Side-chain swaps in a nanobody designed against CutA

The starting design was a 126-residue nanobody (VHH) modelled against the bacterial divalent-cation tolerance protein CutA. Nothing was measured, and every structure and outcome here is a computed prediction. Residues are numbered sequentially along each chain, without an antibody numbering scheme.

Target sequence: MSDLEASAKHIVFFITTASAEEGERIARSLLEERLAACVNIVPAVRSFFWWEGKVQEEAEVLLIGKGRADLFPKVQGLVRALHSYTVPEIISFPITSGLPDYLSWIDDSTLPPGFR

Starting nanobody: EVQLQASGGGLVQAGGSLRLSCAASGRTSDLLAIAWFRQAPGKEREFVTAIVLDDGLTSYTDSVKGRFTISRDNAKNTVYLEMNSLKPEDTAVYYCATKPKYPTPESHRGKGFAYWGQGTQVTVSS

Computed backbone of the complex, before any changes:
């Protein structure tokens, strides 16, 4: 399992943002920099979490990105630069299997600018 | 600890160009990114553009794409904003702000930009 996860080329990643405007800006920036092939935006989630000794509830926006694992450090850097939170949720999961043409599309969509 | 100096604002006719500078001084080795925000009279401050200092990745709000270019000179700890094809709607006070690489542990949901420069006025006349 750890070897499979270490060798996975493709990931799904989650980013939570405070607003739709923030989420859209981050999603567009990730696509424009070729760091993601696709970002789905879930416009309304309810987040429950511990803060200052109490369970808090906030309305947030969830971004679900698809991309390459080797680009995730750059995803983290760009998202942190844009994000209103000091420590945002930016987490990834390996894609252990997928439709081959879809996975190839992820690769084609994350080539550096100038290879299009 | 970190000081930001924004400069380069002025009065320009529509279609003209300006170059803004944001110079960082003090403890600059821990900075992740520099961003530009702007605030027009009676409006909330809005994001314009940002650059990641280590790798040069950028982001632009839609209304400035293709007209504004952010760049960096890490040796001088300075970020530049080239503003071309200016419109009256670009009239605002422009602020630069920076985000540290190493945020405090208690500020999970707090504001991410720790240091702000004073604004520089950009006025675009028709």
């Amino acid at each position: 399992m750890s070897d499979l996860e270490a060798s996975a080329k493709h990931i799904v990643f989650f980013i939570t943002t405070a607003s739709a405007e923030e989420g859209e800006r981050i999603a567009r920036s990730l696509l424009e920099e070729r760091l993601a092939a696709c970002v789905n935006i879930v416009p309304a989630v309810r987040s429950f979490f511990w803060w200052e000794g109490k369970v808090q509830e906030e309305a947030e926006v969830l971004l679900i990105g698809k991309g390459r694992a080797d680009l995730f450090p750059k995803v983290q850097g760009l998202v942190r630069a844009l994000h209103s939170y000091t420590v945002p949720e930016i987490i990834s999961f390996p894609i252990t299997s997928g439709l081959p043409d879809y996975l190839s599309w992820i690769d084609d969509s994350t080539l550096p600018p100038g290879f299009r | 600890e970190v000081q930001l100096q924004a400069s380069g604002g002025g009065l320009v006719q529509a279609g003209g160009s300006l170059r803004l500078s944001c110079a960082a001084s003090g403890r600059t080795s821990d900075l992740l990114a520099i961003a530009w925000f702007r605030q027009a009279p009676g409006k909330e401050r809005e994001f314009v553009t940002a650059i990641v200092l280590d790798d040069g990745l950028t982001s632009y709000t839609d209304s400035v794409k293709g007209r504004f270019t952010i760049s960096r000179d890490n040796a001088k700890n300075t970020v530049y904003l080239e503003m071309n094809s200016l419109k009256p709607e670009d009239t605002a006070v422009y602020y630069c702000a920076t985000k540290p690489k190493y945020p405090t542990p208690e500020s999970h949901r707090g504001k991410g930009f720790a240091y702000w420069g004073q604004g520089t006025q950009v006025t675009v006349s028709s």

The nanobody covered two neighbouring surfaces. On the target's helices, binder Leu32 and Ala33 of CDR1 rested against Arg80 and Ala81, while CDR2 and framework Phe47 covered Leu78 and Leu82. Binder Thr58 and Ser59 hydrogen-bonded to target Glu33 and Ser29, and binder Lys65 paired with Glu32. CDR3 followed the target loop from His83 to Val87, largely through backbone hydrogen bonds, and its Arg109 formed a salt bridge with target Glu60. Each mutant was built on, and compared with, the best design so far, called the template.

(1) Predicted engagement of the target by the Leu31Glu mutant waned. Binder Leu31, in CDR1, had made no steady contact with the target, yet the mutant could not be placed with confidence. No lost contact explained this, although the new charge may have disturbed the loop.

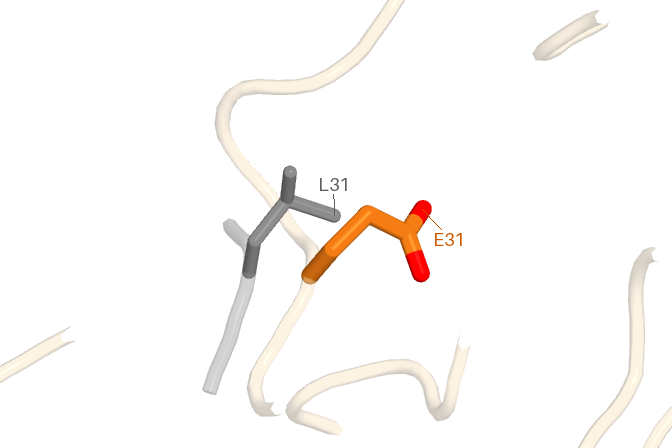
The Leu31Glu swap, with the old side chain in gray and the new in orange; target residues, blue in these close-ups, are too distant to appear here. Only one of the repeated predictions is pictured each time, with dashes for its possible hydrogen bonds; only those that persist from model to model count as bonds in the text.

(2) With Asp55Thr/Ser59Tyr in CDR2, the binder was expected to bind far worse, and no reliable pose emerged. Asp55 had only grazed target Lys74, whereas Ser59 had hydrogen-bonded to Ser29 and lain against Leu82. A tyrosine ring may be too large for that space, but this mutant alone could not separate the two swaps.

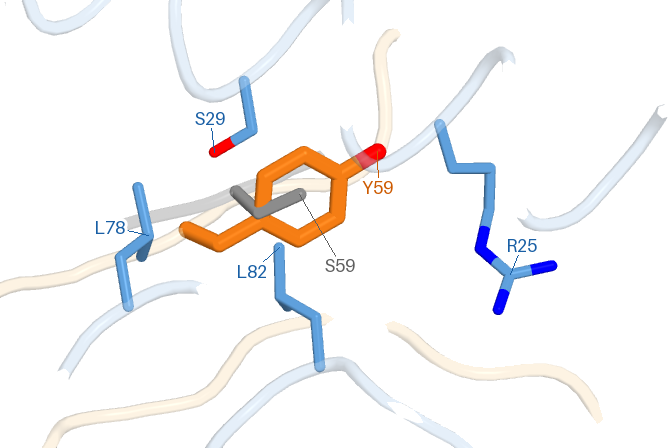
Ser59Tyr beside target Arg25, Ser29, Leu78 and Leu82.

(3) Leu32Ile/Lys99Glu greatly weakened predicted binding and left the binder's position uncertain. Both original residues had leaned on target Arg80, and Lys99, in CDR3, had also hydrogen-bonded to the backbone of Arg80 and His83. Glutamate cannot donate such bonds to carbonyl oxygens, which offered a likely explanation, though the altered branching at position 32 may have contributed.

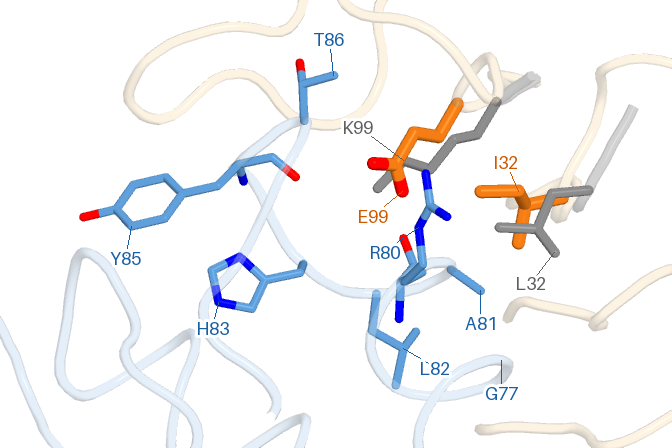
Leu32Ile and Lys99Glu near target Arg80, Ala81 and His83.

(4) Modelling Leu57Met/Gly112Ile suggested much poorer binding, with no dependable arrangement of the complex. Leu57, in CDR2, had nestled among target Glu33, Lys74 and Leu78, and Gly112, in CDR3, had bonded backbone to backbone with Ser84. A branched side chain could obstruct so close an approach, but either swap might have been responsible.

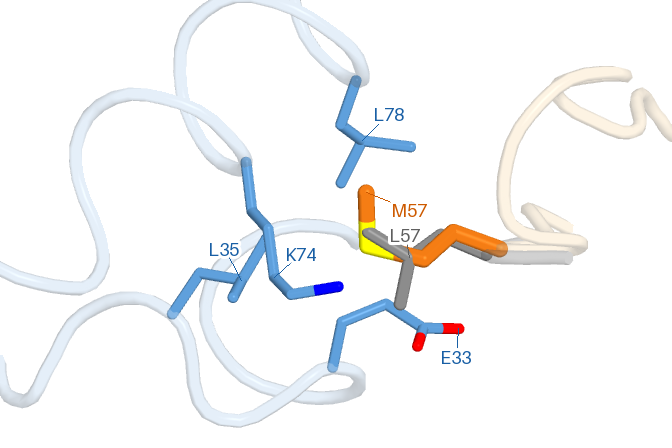
Leu57Met among target Glu33, Leu35, Lys74 and Leu78.

(5) The binder was modified by Leu57Phe/Gly110Asn, and its predicted affinity fell. The mutant found no convincing pose. It put a rigid ring where leucine had fitted against the helices, and added a side chain where the Gly110 backbone had bonded to target Thr86. The two effects could not be distinguished, and the starting design remained the template.

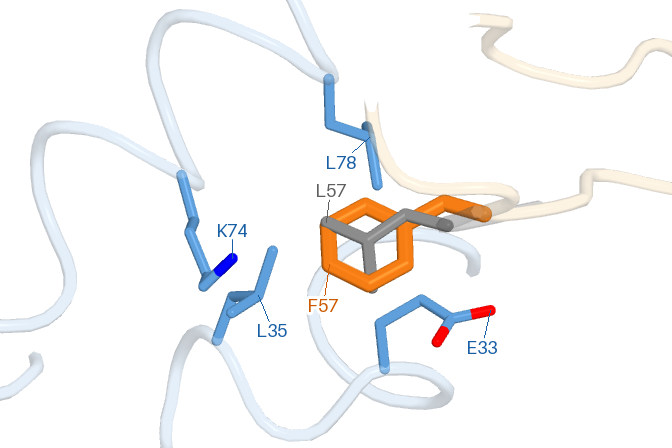
Leu57Phe with target Glu33, Leu35, Lys74 and Leu78.

(6) Modelled engagement of the target by the Ser107Ala/Gly110Glu mutant increased. In CDR3, Glu110 preserved the backbone bonds that glycine had made to target Thr86, while Ala107 gave up serine's backbone bond to that residue and only brushed Thr86 and Trp51. Binder Arg109 gained packing against Trp51, and Lys99 lost its packing against Arg80. Replacing a flexible glycine may have steadied the loop. This mutant became the template.

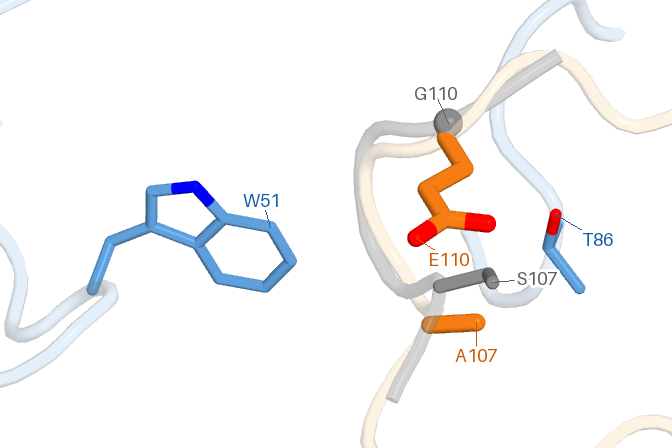
Ser107Ala and Gly110Glu beside target Trp51 and Thr86.

(7) With the reversion Ala107Ser in place, the binder was predicted to bind about as well as before. Serine lay against target Trp51, which alanine had only skimmed. Either small residue therefore seemed acceptable, pointing to Gly110Glu as the source of the preceding gain. The template kept Ala107.

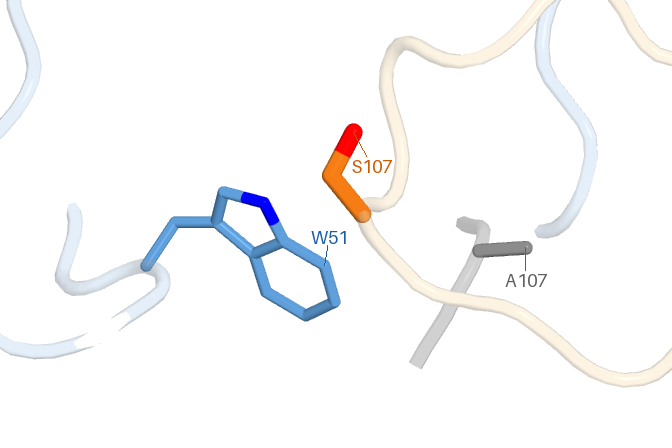
Ala107Ser next to target Trp51.

(8) Ala50Phe/Leu57Ala in CDR2 sharply weakened computed binding, and the binder could not be positioned reliably. Ala50 had sat at the edge of contact with target Leu82, and Leu57 had rested on Glu33 and Lys74. Crowding by the new ring, a gap left by the leucine, or both could have accounted for the result.

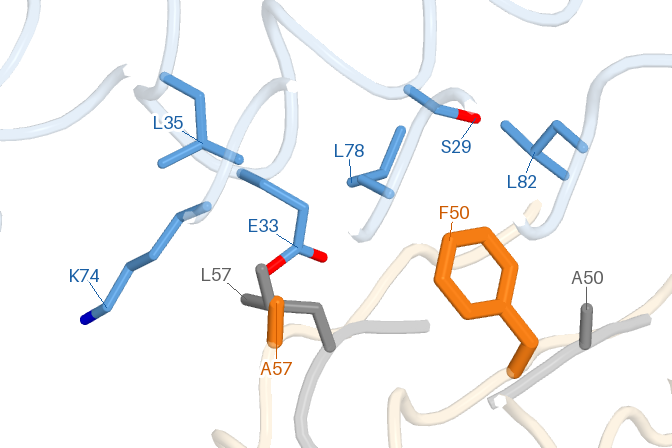
Ala50Phe and Leu57Ala facing target Glu33, Lys74, Leu78 and Leu82.

(9) The prediction for Leu57Arg/His108Tyr suggested poorer binding. Tyr108 reproduced the histidine's packing on target Trp51 and Val87 and its backbone bonds to Thr86 and Val87. Arg57 exchanged contact with Lys74 for Leu35, and formed both a salt bridge with Glu33 and a hydrogen bond to its backbone. However, binder Thr58 lost both of its bonds to Glu33. The new charge pair may have displaced a more useful interaction, although a cost from Tyr108 was not excluded.

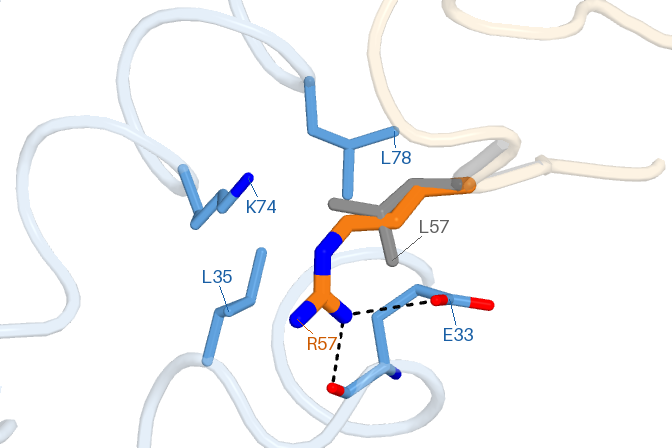
Leu57Arg with target Glu33, Leu35, Lys74 and Leu78.

(10) Pro100Gln was introduced into CDR3, and predicted affinity rose. Proline had made only glancing contact with target Arg80, whereas Gln100 hydrogen-bonded to it through the binder's backbone. Removing the proline ring may have let the main chain adjust to make this bond, so the benefit need not have come from the glutamine side chain. The swap was carried into the template.

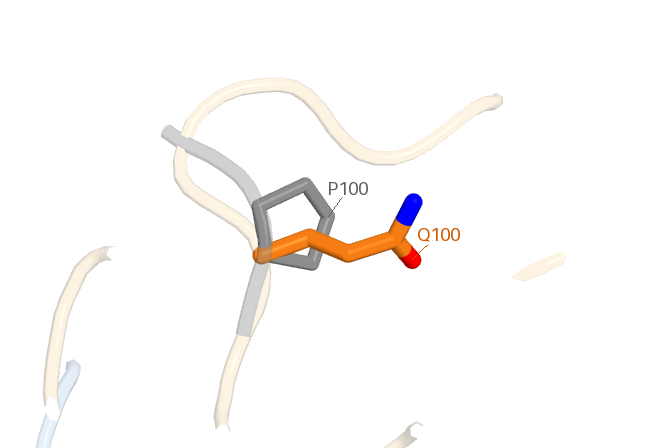
Pro100Gln, with no target residue near enough to be drawn.

(11) Predicted engagement by the Asp55Trp/Phe113Val mutant persisted essentially unchanged. Asp55, which in this template formed a salt bridge with target Lys74, gave way to a ring lying on Pro73 and Lys74. Binder Val52 and Leu57 picked up contacts with Gly77 and Leu35, while Val113 lost the phenylalanine's marginal contact with Ala81. The added packing brought no net advantage, and neither swap was retained.

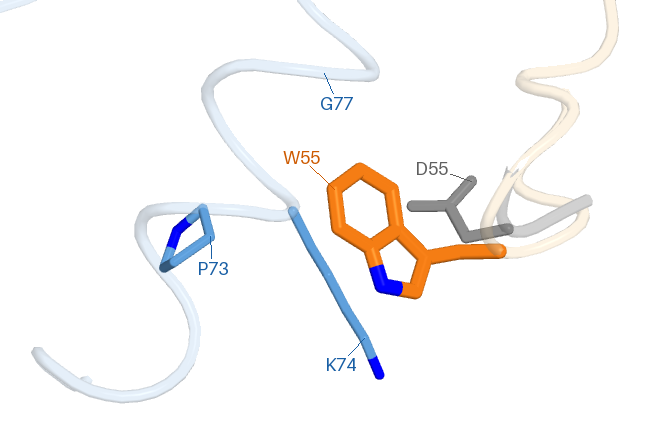
Asp55Trp beside target Pro73, Lys74 and Gly77.

(12) With Ile34Val/Thr104Asp in place, the binder was expected to bind better. Position 34, in CDR1, had no steady target contact before or after, and Asp104, in CDR3, came only into fleeting contact with target Val87, which threonine had not reached. Binder Arg109 gained packing on Tyr85, while Ala107 lost a backbone bond to Thr86 present in that template. These small shifts did not clearly explain the gain or assign it to either swap. Both entered the template.

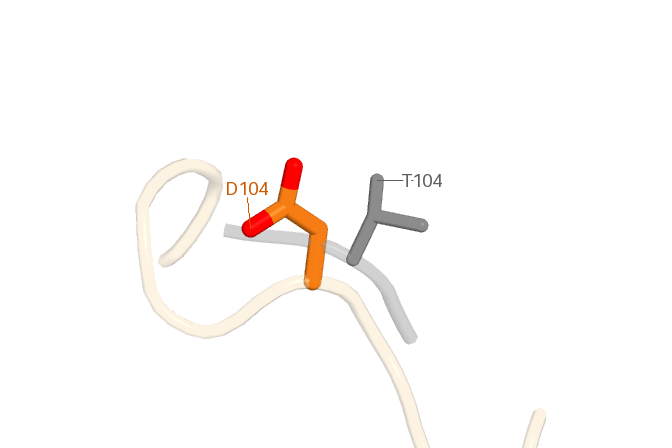
Thr104Asp, with no target residue close enough to be shown.

(13) Leu32Phe in CDR1 weakened modelled binding. The ring kept leucine's contact with target Arg80 and extended to Gly77, so the contacts alone did not account for the decline. The larger residue may have fitted less comfortably against the helix.

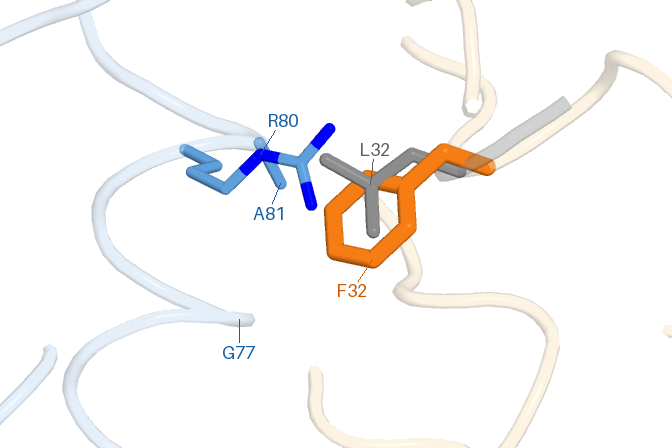
Leu32Phe against target Gly77, Arg80 and Ala81.

(14) Modelling Ala33Pro suggested far poorer binding. Proline still sat on target Ala81, and binder Val52 gained contact with Gly77, but binder Lys99 lost the hydrogen bond it made to the Tyr85 backbone in the template. Proline restricts the main chain and lacks an amide hydrogen, so it may have distorted CDR1 and shifted the adjacent CDR3.

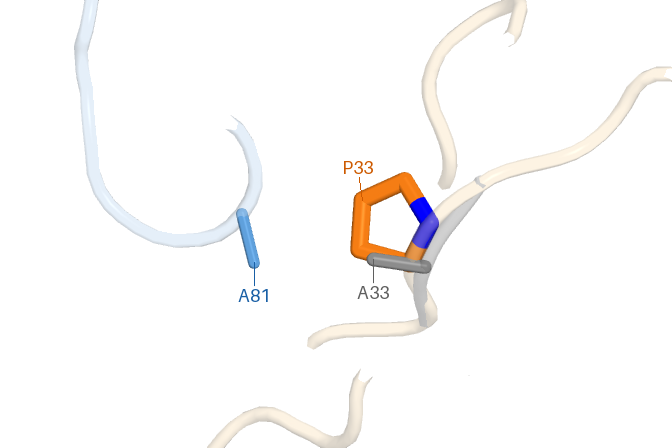
Ala33Pro opposite target Ala81.

(15) Asp55Thr was applied alone, and predicted affinity held roughly steady. The salt bridge to target Lys74 disappeared and threonine made no lasting contact, while binder Val52 met Gly77 and Arg109 hydrogen-bonded to Tyr85. The salt bridge thus appeared dispensable. This also implicated Ser59Tyr in the decline of mutant 2, although the template had changed since. Asp55 was retained.

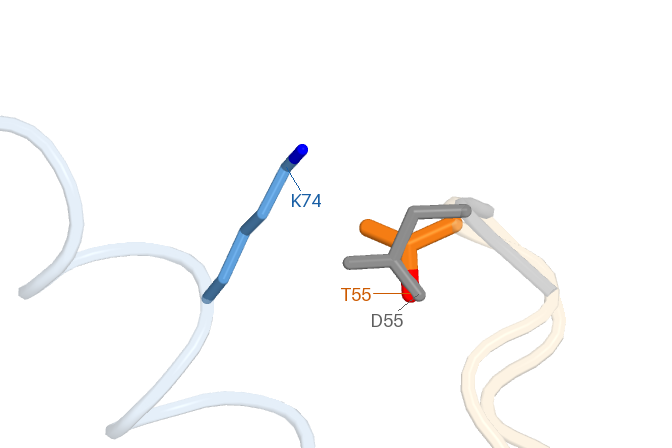
Asp55Thr near target Lys74.

(16) Computed engagement by the Leu57Gln mutant fell steeply. Leucine had lain on target Glu33 and Lys74, but glutamine settled against Leu35 and Leu78, and binder Thr58 again lost both bonds to Glu33. As the only isolated swap at position 57, it suggested that leucine's shape and nonpolar character helped hold Thr58 in place, a reading consistent with the other four substitutions there.

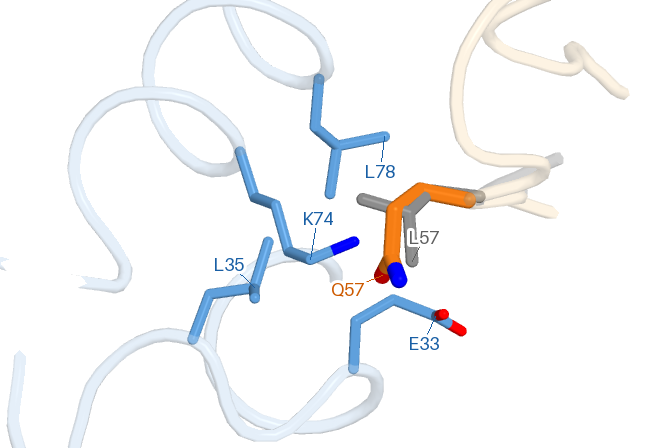
Leu57Gln among target Glu33, Leu35, Lys74 and Leu78.

The best design was mutant 12, carrying Ile34Val/Pro100Gln/Thr104Asp/Ser107Ala/Gly110Glu. It was predicted to bind far better than the starting nanobody, with a confidently modelled interface in which Glu110 also rested against target Trp51.

Final sequence: EVQLQASGGGLVQAGGSLRLSCAASGRTSDLLAVAWFRQAPGKEREFVTAIVLDDGLTSYTDSVKGRFTISRDNAKNTVYLEMNSLKPEDTAVYYCATKQKYPDPEAHREKGFAYWGQGTQVTVSS

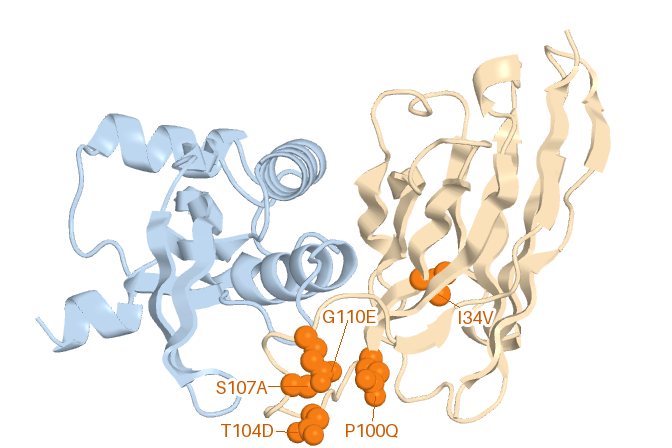
The final complex, with the target in pale blue, the binder in pale orange and side chains that differ from the start as orange spheres.

Against the target's helices, the predictions favored the original close-fitting binder residues: leucine at 32 on Arg80, alanine at 33 on Ala81, and leucine at 57 beside Thr58 and its bonds to Glu33. Less directly, they supported small residues at 50 and 59 near Leu82. Along the target loop, they favored a CDR3 rich in backbone hydrogen bonds, with a non-proline residue at 100, glutamate at 110 and probably glycine at 112. The best design also kept Lys99 as a donor to the target backbone, His108 on Trp51 and Val87, and Arg109 against Phe49, Trp51 and Tyr85 and paired with Glu60. Val34 and Asp104 were favored as a pair, while positions 55 and 107 tolerated the alternatives tried. The predictions argued against glutamate at 31, phenylalanine at 32, proline at 33 and any swap that cost Thr58 its hold on Glu33, even one that added a salt bridge.